Designing a minibinder against Cmr5

A tryptophan, lying among nonpolar side chains and bordered by arginines and glutamates, marks a largely helical site on Cmr5, a bacterial protein associated with type III-B CRISPR systems. Here a helical minibinder of 77 residues is altered against that site. Every structure, and every gain, loss or neutral result, is a computed estimate rather than a measurement.

Target sequence: MSLTTRNKLEQGRAAMAYRYAEEGARLSKKKEYKSYVKKMPMMIKVNGLGAAVAFAFSKGAKNGEPSKDTPWGLIYHQLAEWVSTEKQLVSLGQKSFANALTELDSAQYRAVTNEVLALLNWMRRFSEGLIEGESEDI

Starting binder sequence: DEEDEEEDEMFEMIVEFLQLIIEADKNGTLDRRNVDTLITVVERFLKNKKFGDDEREMKDFLKKALAMLREIRRRLQ

Computed backbone of the complex, before any changes:
């Protein structure tokens, strides 16, 4: 991958990660959002992207759908938007993001995982800067 | 203090993001939306941070960076 291509990828990640962190900072449960964005990279590395996303779906659900009003629901939607709309690495159609991930081949799954981890690196850093204090969750 | 380290980290991220923008400008790969976002980040940091007398150079750097970013954005129209 050329230096120009790496720069363009990182440029986009930094910009959108700030906007996502800013959305998180507007939540009533913003401290939880910050904590969860910090924890999600390890969840992905240990359990895999699909399991981490399914967990976020489940924890963020209201009436069976992930809600942008919850920390996990917002993170779920932000990752979905990034990899499908912004990066076009995943085609959702009528599928949920969690379900679409189960249909990826190994190369696609690795590419999406790497992209999500790269985005989350910027998201956690901006969340640290935008959101004061620590979550009281242990 | 937690706030001091968070401000130092934010400044470092601003510098990193600025370097990405400057390089992209040289390479013709700049996205105007990303320039807008960094302008917002720098404006917010300048507005919210209380700069001490020992931080005058940092403040001057950020003001120059903001002016540069606004000029870059204008050229992208």
């Amino acid at each position: 991958m050329s230096l120009t291509t790496r720069n363009k990828l990182e440029q986009g990640r930094a910009a959108m990660a700030y906007r996502y962190a800013e959305e998180g900072a507007r939540l009533s449960k913003k401290k939880e959002y910050k904590s969860y964005v910090k924890k999600m990279p390890m969840m992905i590395k240990v359990n895999g992207l699909g399991a981490a996303v399914a967990f976020a779906f489940s924890k963020g659900a209201k009436n069976g759908e992930p809600s942008k009003d919850t920390p996990w629901g917002l993170i779920y939607h932000q990752l979905a938007e990034w990899v499908s709309t912004e990066k076009q690495l995943v085609s959702l159609g009528q599928k949920s993001f969690a379900n679409a991930l189960t249909e990826l081949d190994s190369a696609q799954y690795r590419a999406v995982t790497n992209e999500v981890l790269a985005l989350l690196n910027w998201m956690r850093r901006f969340s640290e800067g935008l959101i004061e204090g620590e979550s009281e969750d242990i | 203090d937690e706030e001091d380290e968070e401000e130092d980290e934010m400044f470092e991220m601003i510098v990193e993001f600025l370097q990405l923008i400057i390089e992209a400008d040289k390479n013709g790969t700049l996205d105007r939306r990303n320039v807008d976002t960094l302008i917002t980040v720098v404006e917010r940091f300048l507005k919210n941070k209380k700069f001490g007398d020992d931080e005058r150079e940092m403040k001057d750097f950020l003001k120059k960076a903001l002016a540069m970013l606004r000029e870059i954005r204008r050229r992208l129209q």

That tryptophan is target W122. The binder's first helix lies along it and nearby R125 and F126, a binder loop meets target Q11, and the second helix covers target A15 and Y18. Each candidate makes changes to the binder and is compared with the baseline, the best design so far.

The first candidate, F17H/L20M/R44I, gives a large predicted loss. In the baseline's first helix, F17 covers target A14 and A15 and L20 rests against target N7, E10 and W122, while R44 in the second helix forms a salt bridge with target E22. The candidate has no reliable modelled placement. A more polar ring, a more flexible side chain or the missing charge could each be responsible.

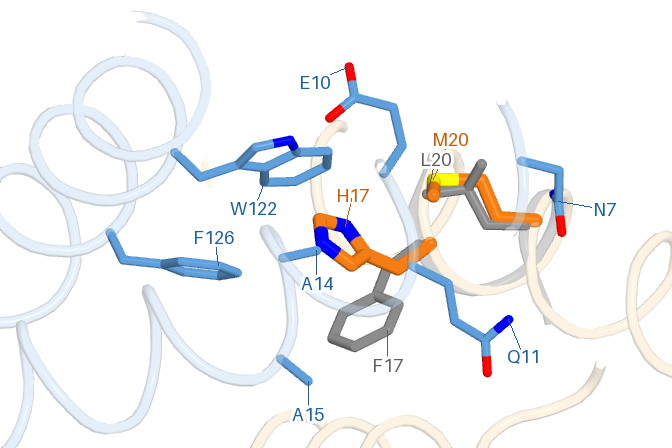
F17H and L20M, laid onto the earlier design's pose near target N7, A14, A15 and W122, with old side chains gray, new ones orange and target residues blue. Dashes in these pictures mark polar contacts in a single prediction; some don't hold up in repeat predictions, and the text doesn't count them.

E16R ranks far worse. Binder E16 forms a salt bridge with target R125, and with arginine in its place the binding arrangement becomes uncertain. The likely cause is that attraction has turned into repulsion between positive charges.

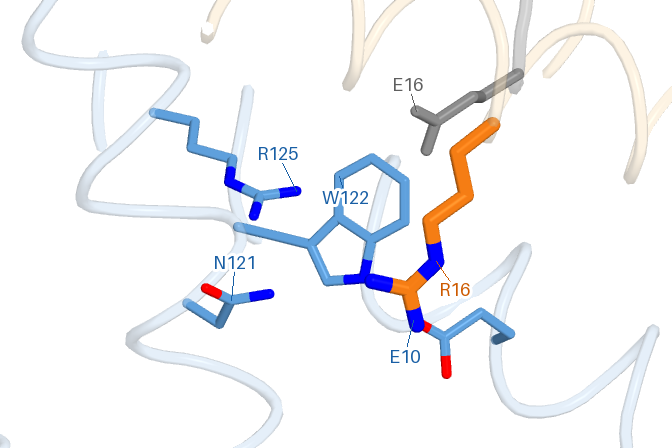
E16R with target E10, W122 and R125.

E9K leaves the ranking about level. Binder E9, in the first helix, only grazes target R125, whereas lysine makes a salt bridge with target E128. The new pairing brings no evident benefit, perhaps because exposed charges are already well solvated, and E9 stays.

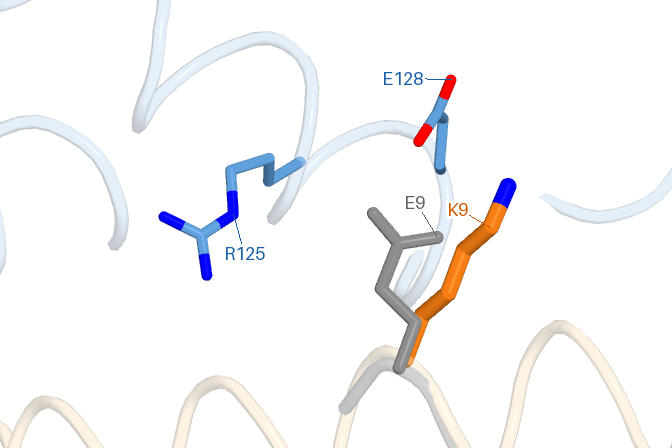
E9K with target R125 and E128.

With L20G/L30I/R44A comes a large predicted loss. Glycine removes the side chain that meets target W122 and tends to weaken a helix, and alanine cannot pair with target E22. Binder L30, in the loop, has only marginal contact with target Q11. The resulting complex is too uncertain to separate these effects.

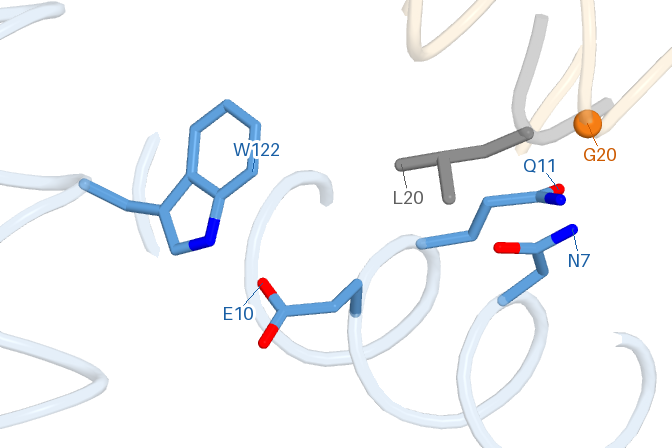
L20G with target N7, E10, Q11 and W122.

E23D is essentially neutral. Binder E23 leans against target N7 from the first helix, and the shorter aspartate hardly reaches it. That contact appears to matter little, and the baseline is unchanged.

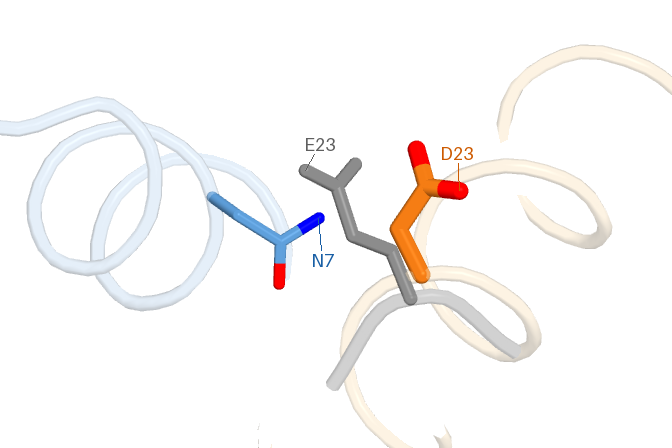
E23D with target N7.

E6R/E16D/T37V ranks better and becomes the baseline. Binder E6 sits unfavorably close to target E128 and E134, while its replacement, arginine, lies against target G129 and E132. Binder D16 preserves the salt bridge to target R125. In the second helix, V37 gives up threonine's hydrogen bond to target R19 but still covers target A15 and Y18. Relief of charge repulsion is a plausible contributor, although no change is tested alone.

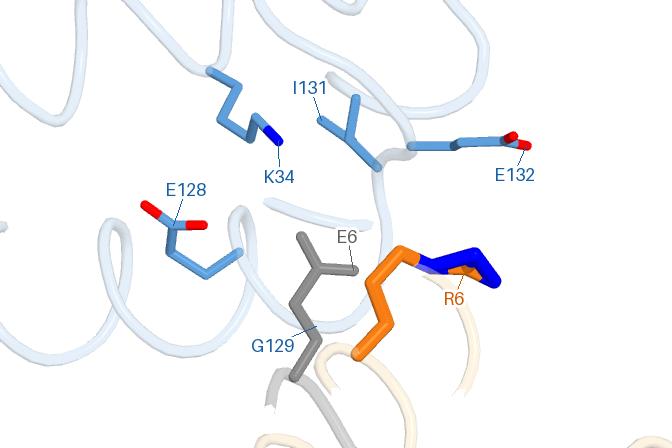
E6R with target E128, G129 and E132.

F17W/A24S/N27Q brings a large predicted loss. Tryptophan puts a bigger ring where binder F17 meets target A14 and A15. Further along the first helix, binder A24 just brushes target N7 and Q11, and binder N27 touches target T4. Crowding at position 17 is possible, but there is no trustworthy model of the complex to confirm it.

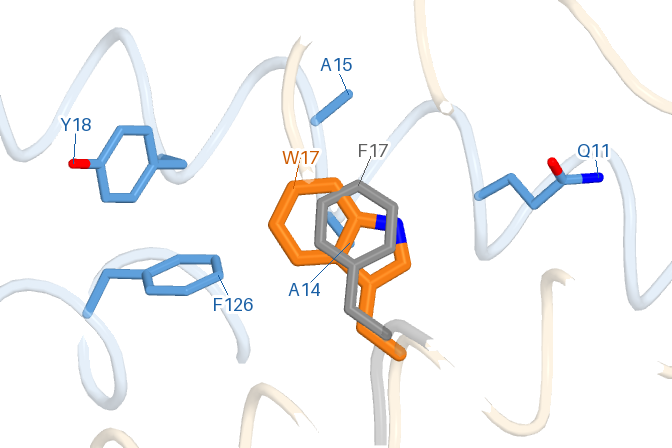
F17W with target A14, A15, Y18 and F126.

L20I/D31Y/V41A yields a large predicted gain, and all three changes are carried forward. Binder I20 keeps leucine's contacts with target E10 and W122 and its backbone hydrogen bond to target N7, and also reaches target Q11. In the loop, Y31 retains the backbone hydrogen bond to target Q11, and in the second helix the smaller A41 still meets target Y18. Elsewhere, binder R33 gains a salt bridge with target E86. The helices may be settling more closely, though the credit cannot be divided among the changes.

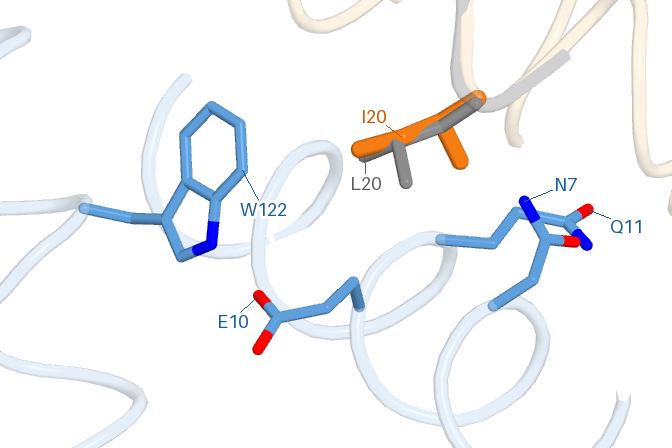
L20I with target N7, E10, Q11 and W122.

V37Q ranks far worse. Binder V37 fits against target A15, Y18 and R19, and with glutamine the binder finds no dependable position. Since both threonine and valine are accommodated, this spot probably suits a compact, branched side chain better than a long polar one.

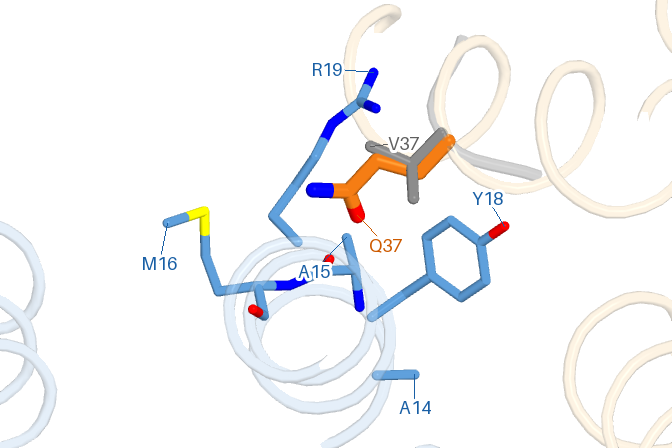
V37Q, laid onto the earlier design's pose, with target A15, Y18 and R19.

For R6I/M13D/R44K the result is a large predicted loss. In the baseline, R6 hydrogen bonds to the backbone of target G129, M13 lies across target W122, R125 and F126, and R44 pairs with target E22. The candidate's placement is unresolved. A charge beside the aromatic rings could be costly, but so could losing either arginine.

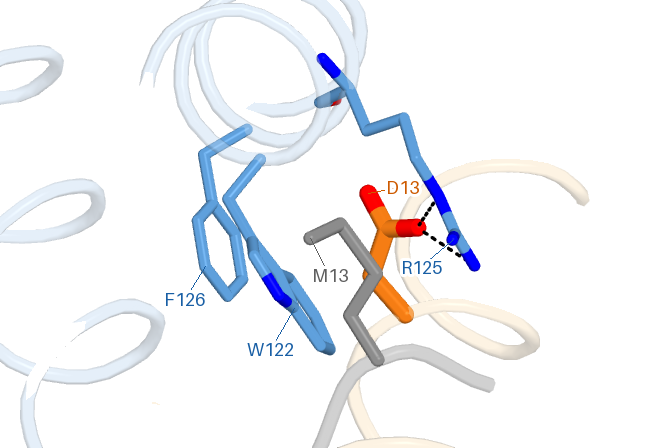
M13D with target W122, R125 and F126.

A41Y also ranks far worse. Binder A41 sits against target Y18, whereas tyrosine reaches to target F126. Binder M10 loses its contacts with target F126 and L130, and the salt bridge from binder R33 to target E86 disappears. The large ring seems to intrude on space that the first helix uses.

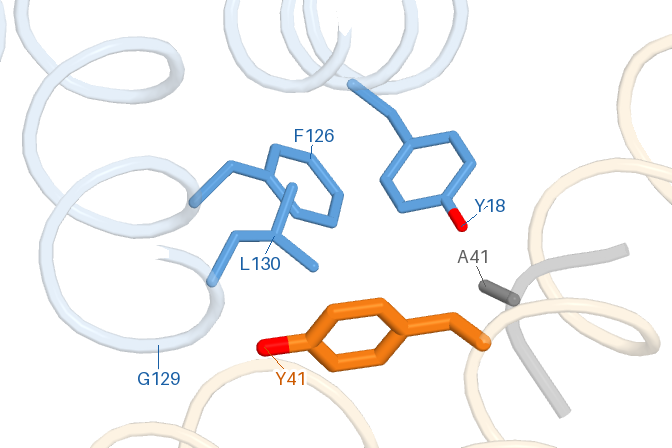
A41Y with target Y18, F126 and L130.

I20V/R33Y/A41V produces a large predicted loss. It shortens the side chain facing target W122, removes the charge that pairs with target E86 and restores bulk beside target Y18. No convincing complex emerges. An earlier baseline accommodates V41, so that change alone is an unlikely explanation for the lost placement.

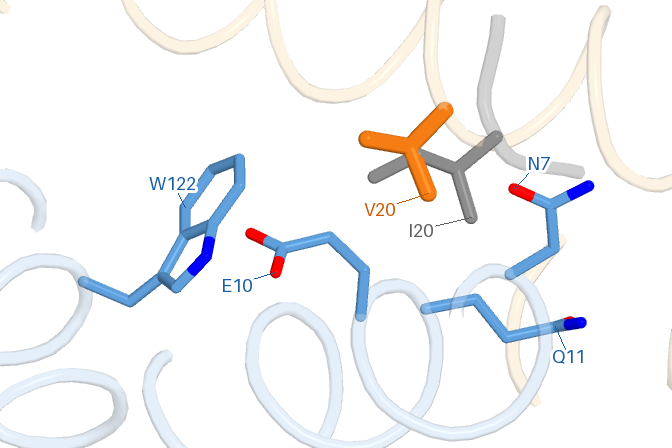
I20V with target N7, E10, Q11 and W122.

L30M ranks far worse. Leucine and methionine at this loop position both make only glancing contact with target Q11, so the contacts do not explain the result. Leucine may help hold the binder's own loop in shape.

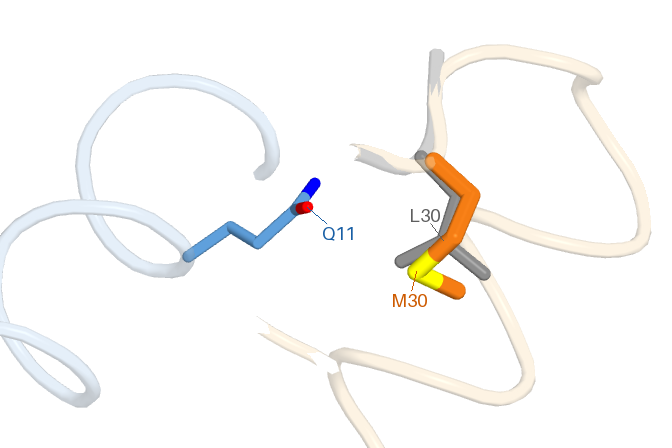
L30M with target Q11.

T29L is a large predicted loss as well. Both residues make the loop's backbone hydrogen bond to target Q11, but threonine rests against target K8 and leucine against target T4. Binder E23 loses touch with target N7, and binder R33 comes close to the like-charged target R19. The longer side chain may shift how the loop sits.

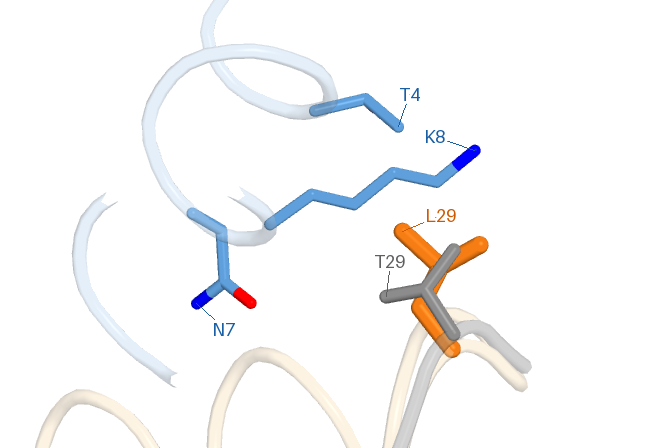
T29L with target T4, N7 and K8.

M13A gives a large predicted gain and becomes the baseline. Alanine gives up methionine's contact with target W122 while staying against target R125 and F126. Its neighbors in the first helix gain contacts: binder F17 with target W122, binder M10 with target Y18, and binder E9 with target R125. This single change suggests that methionine takes up room the rest of the helix can use better.

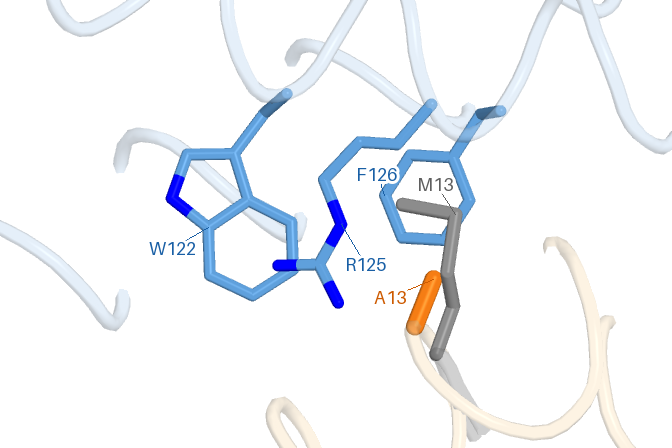
M13A with target W122, R125 and F126.

E23A/A24S/T29V ranks worse. Binder A23 scarcely reaches target N7, S24 adds a hydrogen bond to target Q11, and V29 touches target T4 as well as K8 while keeping its backbone bond. However, binder I20 loses its backbone hydrogen bond to target N7, and binder M10 leaves target Y18. Those losses may outweigh the additions, though no one change can be blamed.

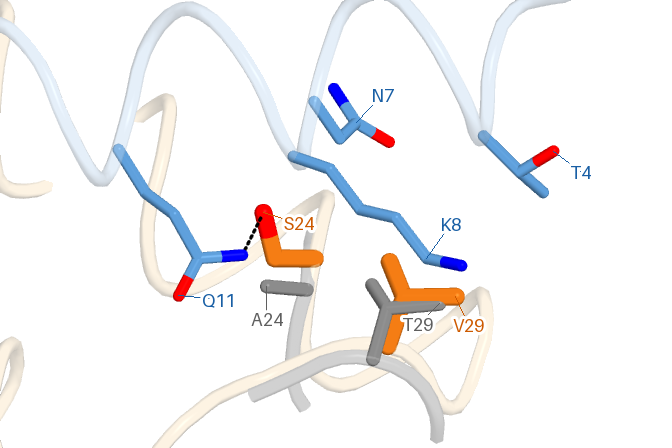
T29V and A24S with target T4, N7, K8 and Q11.

The best design is therefore the M13A candidate, which carries E6R/M13A/E16D/L20I/D31Y/T37V/V41A relative to the start. It ranks far better than the starting binder, and its interface is predicted with confidence.

Final binder sequence: DEEDEREDEMFEAIVDFLQIIIEADKNGTLYRRNVDVLITAVERFLKNKKFGDDEREMKDFLKKALAMLREIRRRLQ

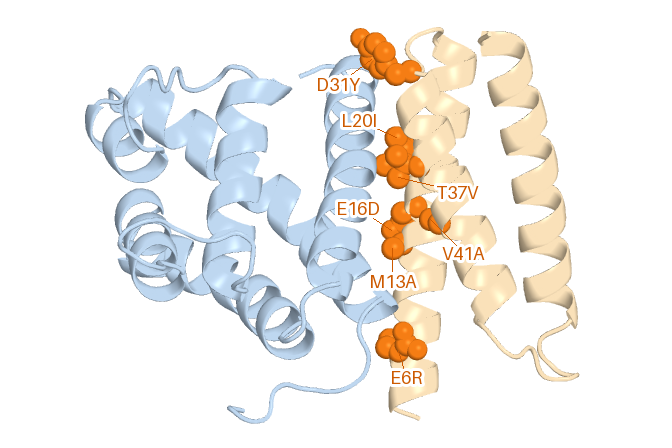
The final complex, with the target pale blue, the binder pale orange and side chains that differ from the start as orange spheres.

The predictions favor a nonpolar core with carefully sized side chains. Binder M10, F17 and I20 cover the surface around target A14, A15, Y18, W122 and F126, although replacements at 17 and 20 are tried only in combination and M10 is never varied. Alanine suits binder position 13, beside target F126, and position 41, beside target Y18, while position 37 suits a compact residue such as valine.

Around that core, the predictions favor an acidic residue at binder position 16 facing target R125. The best design also sets binder R6 near target E128 and E132, R33 against target E86 and R44 against target E22, though their separate contributions are unknown. Target Q11 takes hydrogen bonds from binder N34 and the loop backbone, and the loop fares best with T29 and L30 intact. The changes to avoid are a positive charge at binder position 16, a long polar side chain at 37 and bulky side chains at 13 or 41.